# Nanobody substitutions at a strand of mannose-6-phosphate isomerase

An arginine projects from one strand of Methanopyri mannose-6-phosphate isomerase, offering a binder both a charged tip and an aliphatic stem. The starting nanobody met it with all three CDR loops, while CDR3 also paired with a nearby target strand. All structures and binding outcomes described here were computed, not measured.

Target sequence: MTVSAEGERGPCGRVRELYSNDKVSVAEVSVRGEGEEHYHRRTFEVYYVIDGRGKVVLNGRPVDVGPGDVVAIEPGTRHKVIGNLRMLVVCIPPFDPEDVYRV

Starting nanobody: EVKLVESGGGLVQPGGSLRLSCAASGGTADSDVMGWYRQTPGKQRDLVADISDVGETNYGDSVKGRFTISRDNTKNTVYLQMNSLKPEDTAVYYCARQLIIRIRRGFEIRLYWGQGTQVTVSS

Co-folded model of the target and the binder:
Amino acid sequence: MTVSAEGERGPCGRVRELYSNDKVSVAEVSVRGEGEEHYHRRTFEVYYVIDGRGKVVLNGRPVDVGPGDVVAIEPGTRHKVIGNLRMLVVCIPPFDPEDVYRV
Amino acid sequence: EVKLVESGGGLVQPGGSLRLSCAASGGTADSDVMGWYRQTPGKQRDLVADISDVGETNYGDSVKGRFTISRDNTKNTVYLQMNSLKPEDTAVYYCARQLIIRIRRGFEIRLYWGQGTQVTVSS
């Protein structure tokens, strides 16, 4: 895992990449407060909540999440996370910073 | 199966108005967001406006103040009132519907698209 994947972060927390190959990436993401709203044009994301509680806002529509919950997010969906949450984030294809479009 | 039927497009002069409709059928979900994206040749689809099942709205920057989205939940239909139309509004307008489906542990999001309707703003 590279130094850039280890330490950094959206505005409210940390992103730590755990695994990546040419098919998939897995990161641990910790959010405190409100993340930046964004979307992907090609990347499908699955969130799995490890700990905490909060909301995932999906094209402006919030849903409540807590430990053990999964949110599967189709490409094109504007999304952000609000709350105090630790999650796994799986990206298929792997996370690509050039496939992140801020709103 | 989710189906989206768009109507109301056409040719209009600059400064004119059009009203788009999108009627949705099918699909079972806890909640949804419906709206409109537009696309010109060679470019990606951009958000025009959307509205959730509880009435929360979002607008693209270029249409704020000129376009108004609304919905009739009894008819499962969204409307886009487009006023003060400009040539740069010329595009294919696609209805989109996001279903938010509760699963045993969490949510699944599915995104559906209509076939598109042409809007042309020209003298």

Numbering runs sequentially along each chain and follows no antibody scheme. Each variant was made from, and compared with, the best design so far, termed the working design.

## I109V

In CDR3, Ile109 packed against target Leu58, Ala72 and Ile73 and shared a backbone hydrogen bond with Ala72. With I109V installed, the nanobody was predicted to be a superior binder, and it became the working design. Valine kept the backbone bond and packed against target Leu58 and Thr77. This shorter side chain, still β-branched and suited to a strand, may have fitted more comfortably.

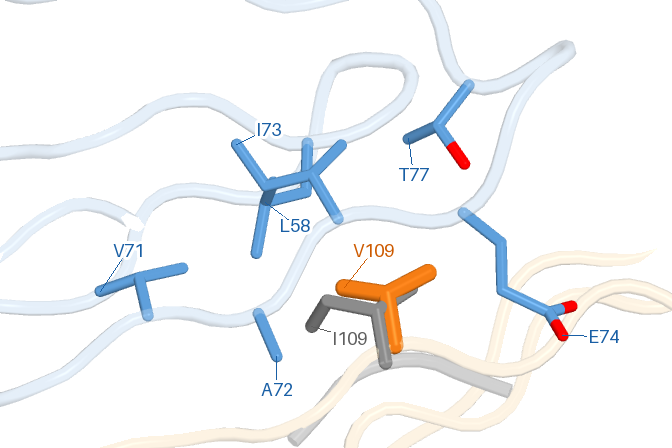
I109V near target Leu58, Ala72, Ile73 and Thr77, with the old side chain gray, the new one orange and target residues blue. The close-ups each come from a single predicted structure, whose polar contacts are dashed; a bond that most other predictions lack is treated as absent in the text.

## R105D/E108S

Binder Arg105 paired with the backbone of target Val70, and binder Glu108 rested against target Ala72. R105D/E108S was predicted to destabilize the complex greatly and was dropped. The variant could not be placed reliably. Repulsion between the new aspartate and target Asp69 was plausible, but neither substitution was tested alone.

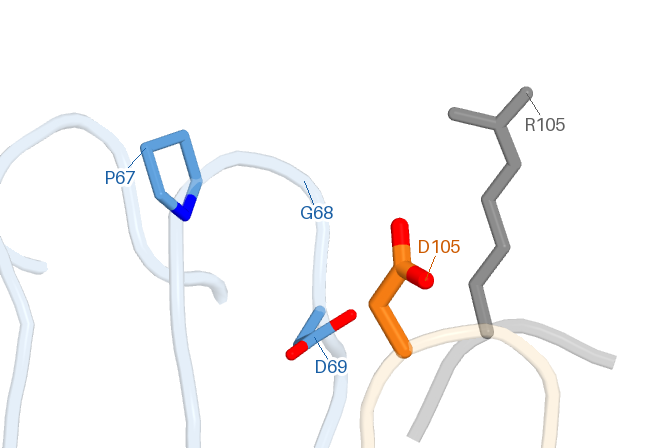
R105D, overlaid on the earlier pose, beside target Pro67, Gly68 and Asp69.

## R110Y

Binder Arg110 only grazed target Glu74. R110Y made the predicted hold on the target far looser and was rejected. No dependable binding mode emerged. Losing a positive charge near the glutamate may have mattered, although so slight a contact did not explain the size of the effect.

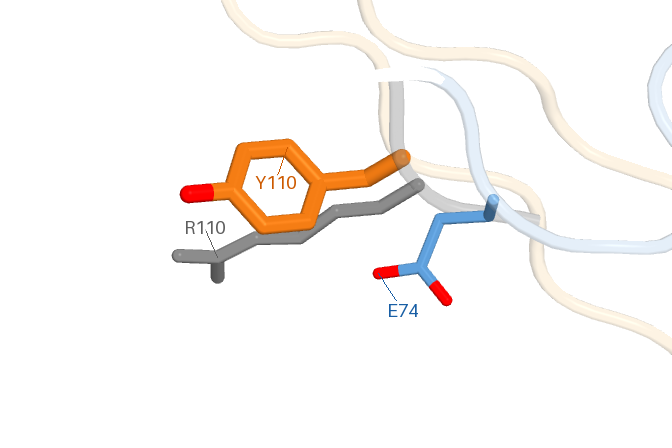
R110Y beside target Glu74.

## F107R

Binder Phe107 lay against target Val63, its backbone hydrogen-bonded to target Val70 and Ala72. The computed consequence of F107R for complex formation was a large loss, so phenylalanine stayed. The variant's position was uncertain, but a charged side chain probably suited this nonpolar patch poorly.

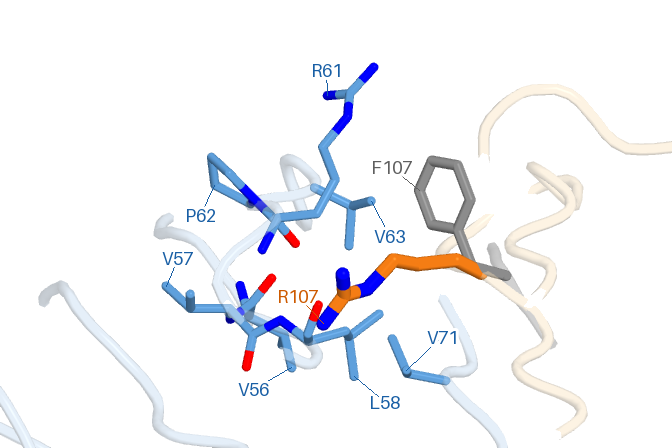
F107R, overlaid on the earlier pose, near target Leu58, Arg61, Val63 and Val71.

## E108Y

Binder Glu108 packed against target Ala72. With E108Y, predicted binding deteriorated relative to the working design, which was retained. Tyrosine touched target Phe44, Ala72 and Glu74 and hydrogen-bonded to Glu74. Packing also increased elsewhere, though binder Val109 lost target Thr77. These mostly added contacts did not explain the decline.

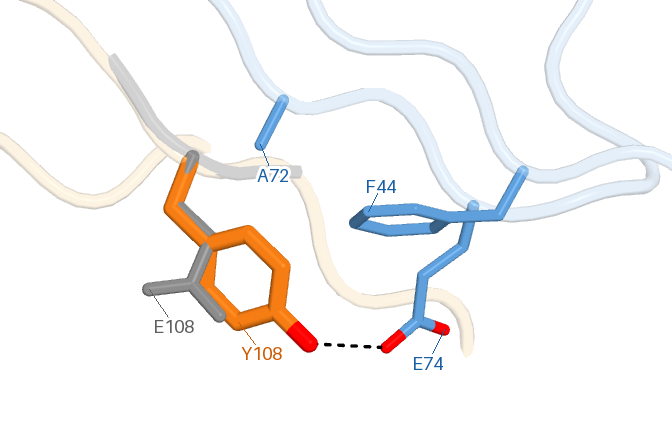
E108Y with target Phe44, Ala72 and Glu74.

## L111A

Binder Leu111 sat against target Gly76 and made a backbone hydrogen bond with target Glu74. With L111A installed, the nanobody was predicted to be a far inferior binder, and leucine was kept. No trustworthy arrangement was obtained. Alanine was probably too short to cover this target loop.

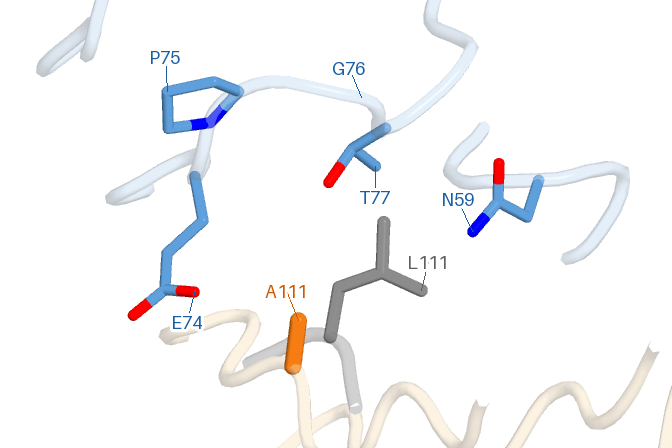
L111A near target Glu74, Pro75, Gly76 and Thr77.

## E56N/F107Y

Glu56 in CDR2 only brushed target Gly60, Arg61 and Pro62, while binder Phe107 packed against target Val63. E56N/F107Y was predicted to stabilize the complex, and both substitutions entered the working design. Each new residue kept its predecessor's contacts, and binder Val54 now touched target Arg61. Tyrosine preserved the aromatic ring and asparagine removed a peripheral charge, but their contributions could not be separated.

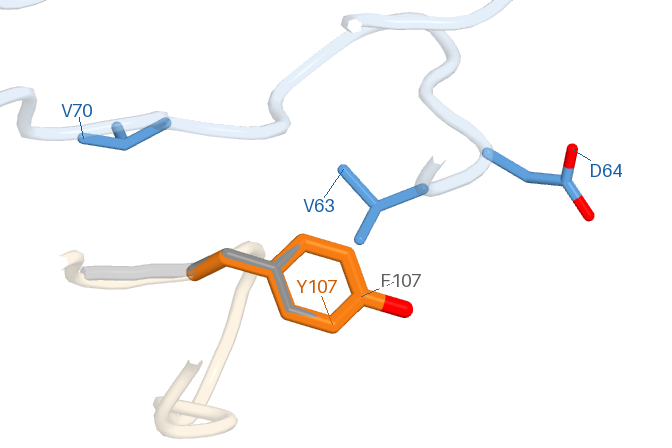
F107Y with target Val63, Asp64 and Val70.

## Q98T

Gln98 in CDR3 packed against target Leu58 and Asn59, hydrogen-bonding to Asn59 and to the backbone of Leu58. Q98T made the modelled hold on the target tighter and was carried forward. Threonine kept only the Asn59 bond, and binder Gln44 lost a bond to target Tyr39. The contacts did not account for the gain, though a less flexible, strand-favoring residue may have steadied the base of CDR3.

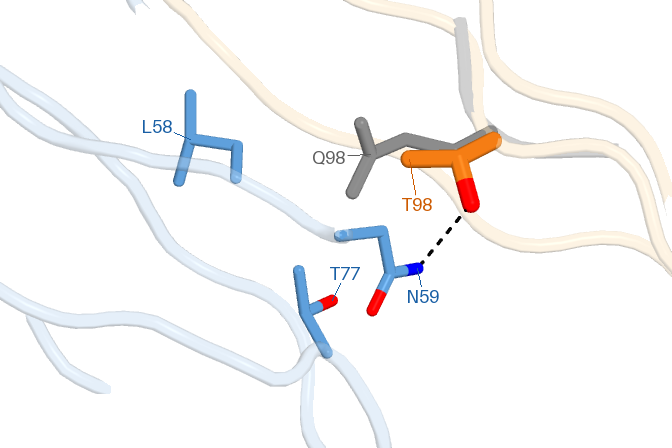
Q98T with target Leu58, Asn59 and Thr77.

## D53S

Asp53 in CDR2 formed a salt bridge with target Arg61. D53S brought a large predicted loss in complex formation and was discarded. Serine made no lasting contact, binder Ser52 and Val54 also left Arg61, and binder Gln44 lost its hydrogen bond to target Arg41. The charge pair had probably held Arg61 where neighboring CDR2 residues could pack around it.

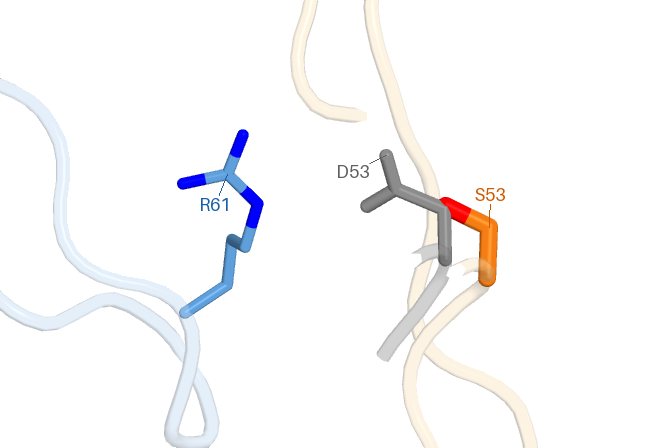
D53S beside target Arg61.

## T98Q/R105G

Binder Thr98 hydrogen-bonded to target Asn59. Binder Arg105 now formed a salt bridge with target Asp69, touched Gly68 and bonded to the backbones of Pro67 and Val70. With T98Q/R105G, predicted binding fell far below that of the working design, which stood. The variant had no reliable placement. It reversed a favorable substitution, and glycine may also have loosened the CDR3 strand, but the share of each was unresolved.

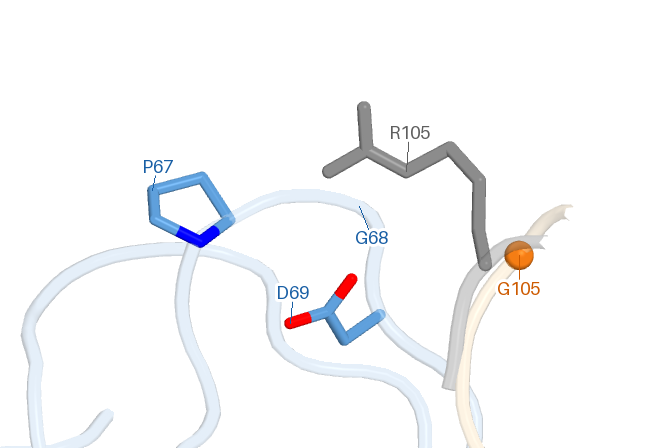
R105G with target Pro67, Gly68 and Asp69.

## Y107G

Binder Tyr107 covered target Val63 and paired with the backbone of target Val70 and Ala72. With Y107G installed, the nanobody was expected to be a much poorer binder, and tyrosine remained. Its bound geometry was uncertain. Removing the ring probably both sacrificed packing and made the paired backbone too mobile.

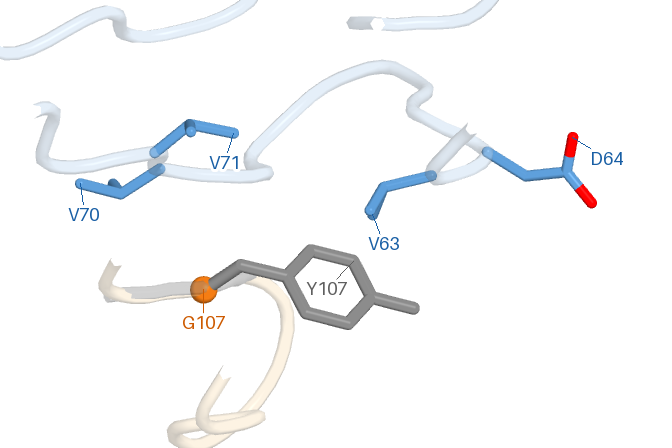
Y107G with target Val63, Asp64, Val70 and Val71.

## D53G

Binder Asp53 still paired with target Arg61. D53G was predicted to destabilize the complex severely and was rejected. Glycine had no steady partner and, among other shifts, binder Ser52 lost Arg61 and binder Val33 lost target Asn59. Together with the serine result, this pointed to the missing carboxylate as the likely cause.

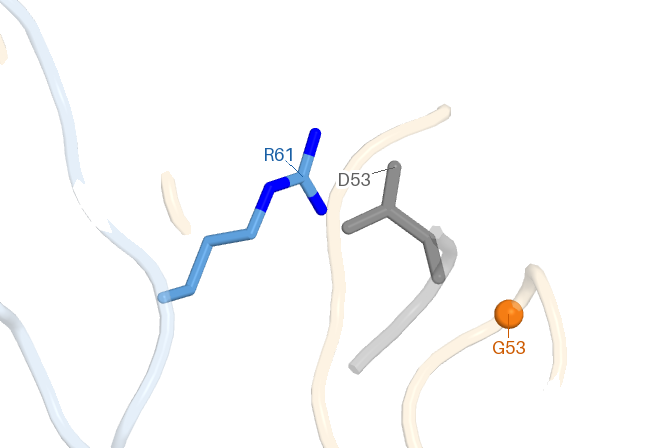
D53G beside target Arg61.

## Y107L

The ring of binder Tyr107 rested on target Val63. Y107L made the computed hold much looser and was not kept. Leucine preserved the backbone bonds and touched target Val63 and Val71. Other contacts appeared too, although binder Ile103 lost target Val70. The contacts offered no clear explanation, but the series suggested that a flat aromatic ring mattered beyond hydrophobicity alone.

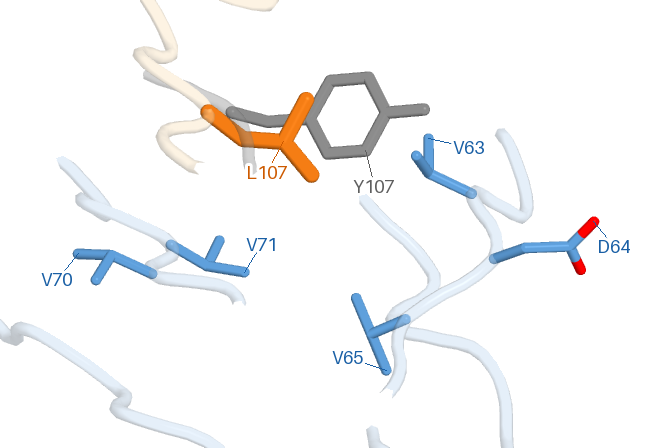
Y107L near target Val63, Val65, Val70 and Val71.

## L111A in the updated working design

Binder Leu111 still engaged target Glu74 and Gly76. Here L111A gave a plain predicted loss in complex formation and was again set aside. Alanine merely skimmed Glu74, without the backbone bond or Gly76 packing. New contacts from binder Tyr107 to target Val71 and from binder Arg110 to target Glu74 apparently could not offset the shorter reach.

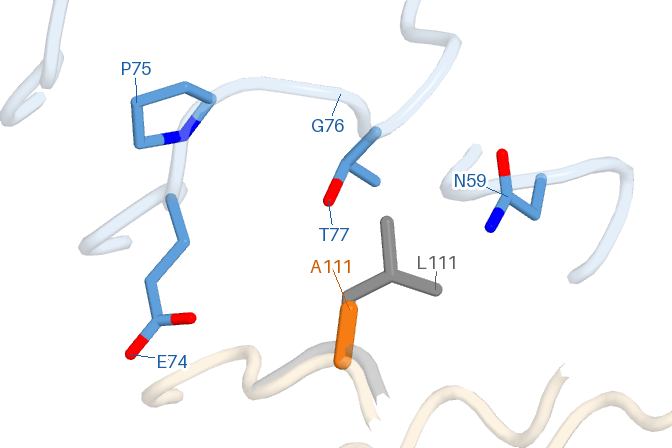
L111A near target Asn59, Glu74, Gly76 and Thr77.

## L111M

Binder Leu111 lay along the target loop at Glu74 and Gly76. With L111M, predicted binding held about steady, and the working design kept leucine. Methionine retained both interactions and also reached target Thr77, suggesting that another sizeable nonpolar side chain could serve here.

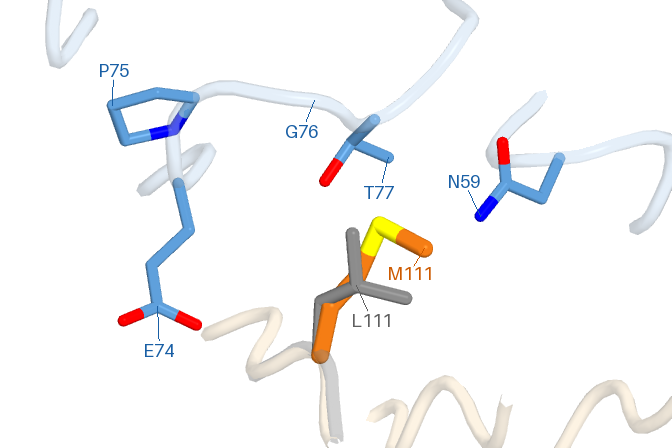
L111M near target Glu74, Pro75, Gly76 and Thr77.

## R105S

Binder Arg105 contacted the target from Pro67 to Val70, including the Asp69 salt bridge. With R105S installed, the nanobody was predicted to be a roughly equivalent binder, so arginine stayed. Serine kept the Val70 backbone pairing and hydrogen-bonded to target Asp69 and the backbone of Gly68. The positive charge thus appeared dispensable when polar contacts replaced it.

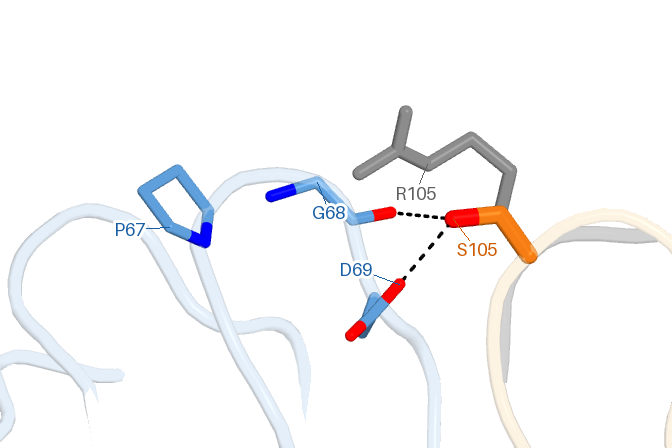
R105S with target Pro67, Gly68 and Asp69.

## E56N/Q98T/F107Y/I109V

The best design overall carried these four substitutions. It was predicted to bind far better than the start, with moderate confidence in the modelled interface.

Final nanobody: EVKLVESGGGLVQPGGSLRLSCAASGGTADSDVMGWYRQTPGKQRDLVADISDVGNTNYGDSVKGRFTISRDNTKNTVYLQMNSLKPEDTAVYYCARTLIIRIRRGYEVRLYWGQGTQVTVSS

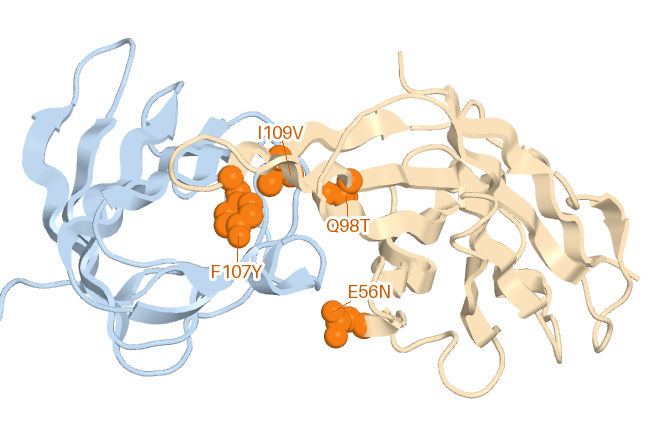
The final complex, with the target pale blue, the binder pale orange and side chains that differ from the start as orange spheres.

The predictions favored a CDR3 strand that paired with target Val70 and Ala72 through binder positions 105, 107 and 109. Along it, they preferred arginine or serine at 105, an aromatic ring at 107, valine at 109 and leucine or methionine at 111. Elsewhere on the binder, they favored Asp53 opposite target Arg61 and Thr98 beside target Asn59.

They disfavored removing the binder's negative charge at 53, replacing the ring at 107 with a nonaromatic residue, trimming 111 to alanine and placing tyrosine at 108 or 110. Aspartate and glycine at 105 also warranted caution, although each was tested only alongside another substitution.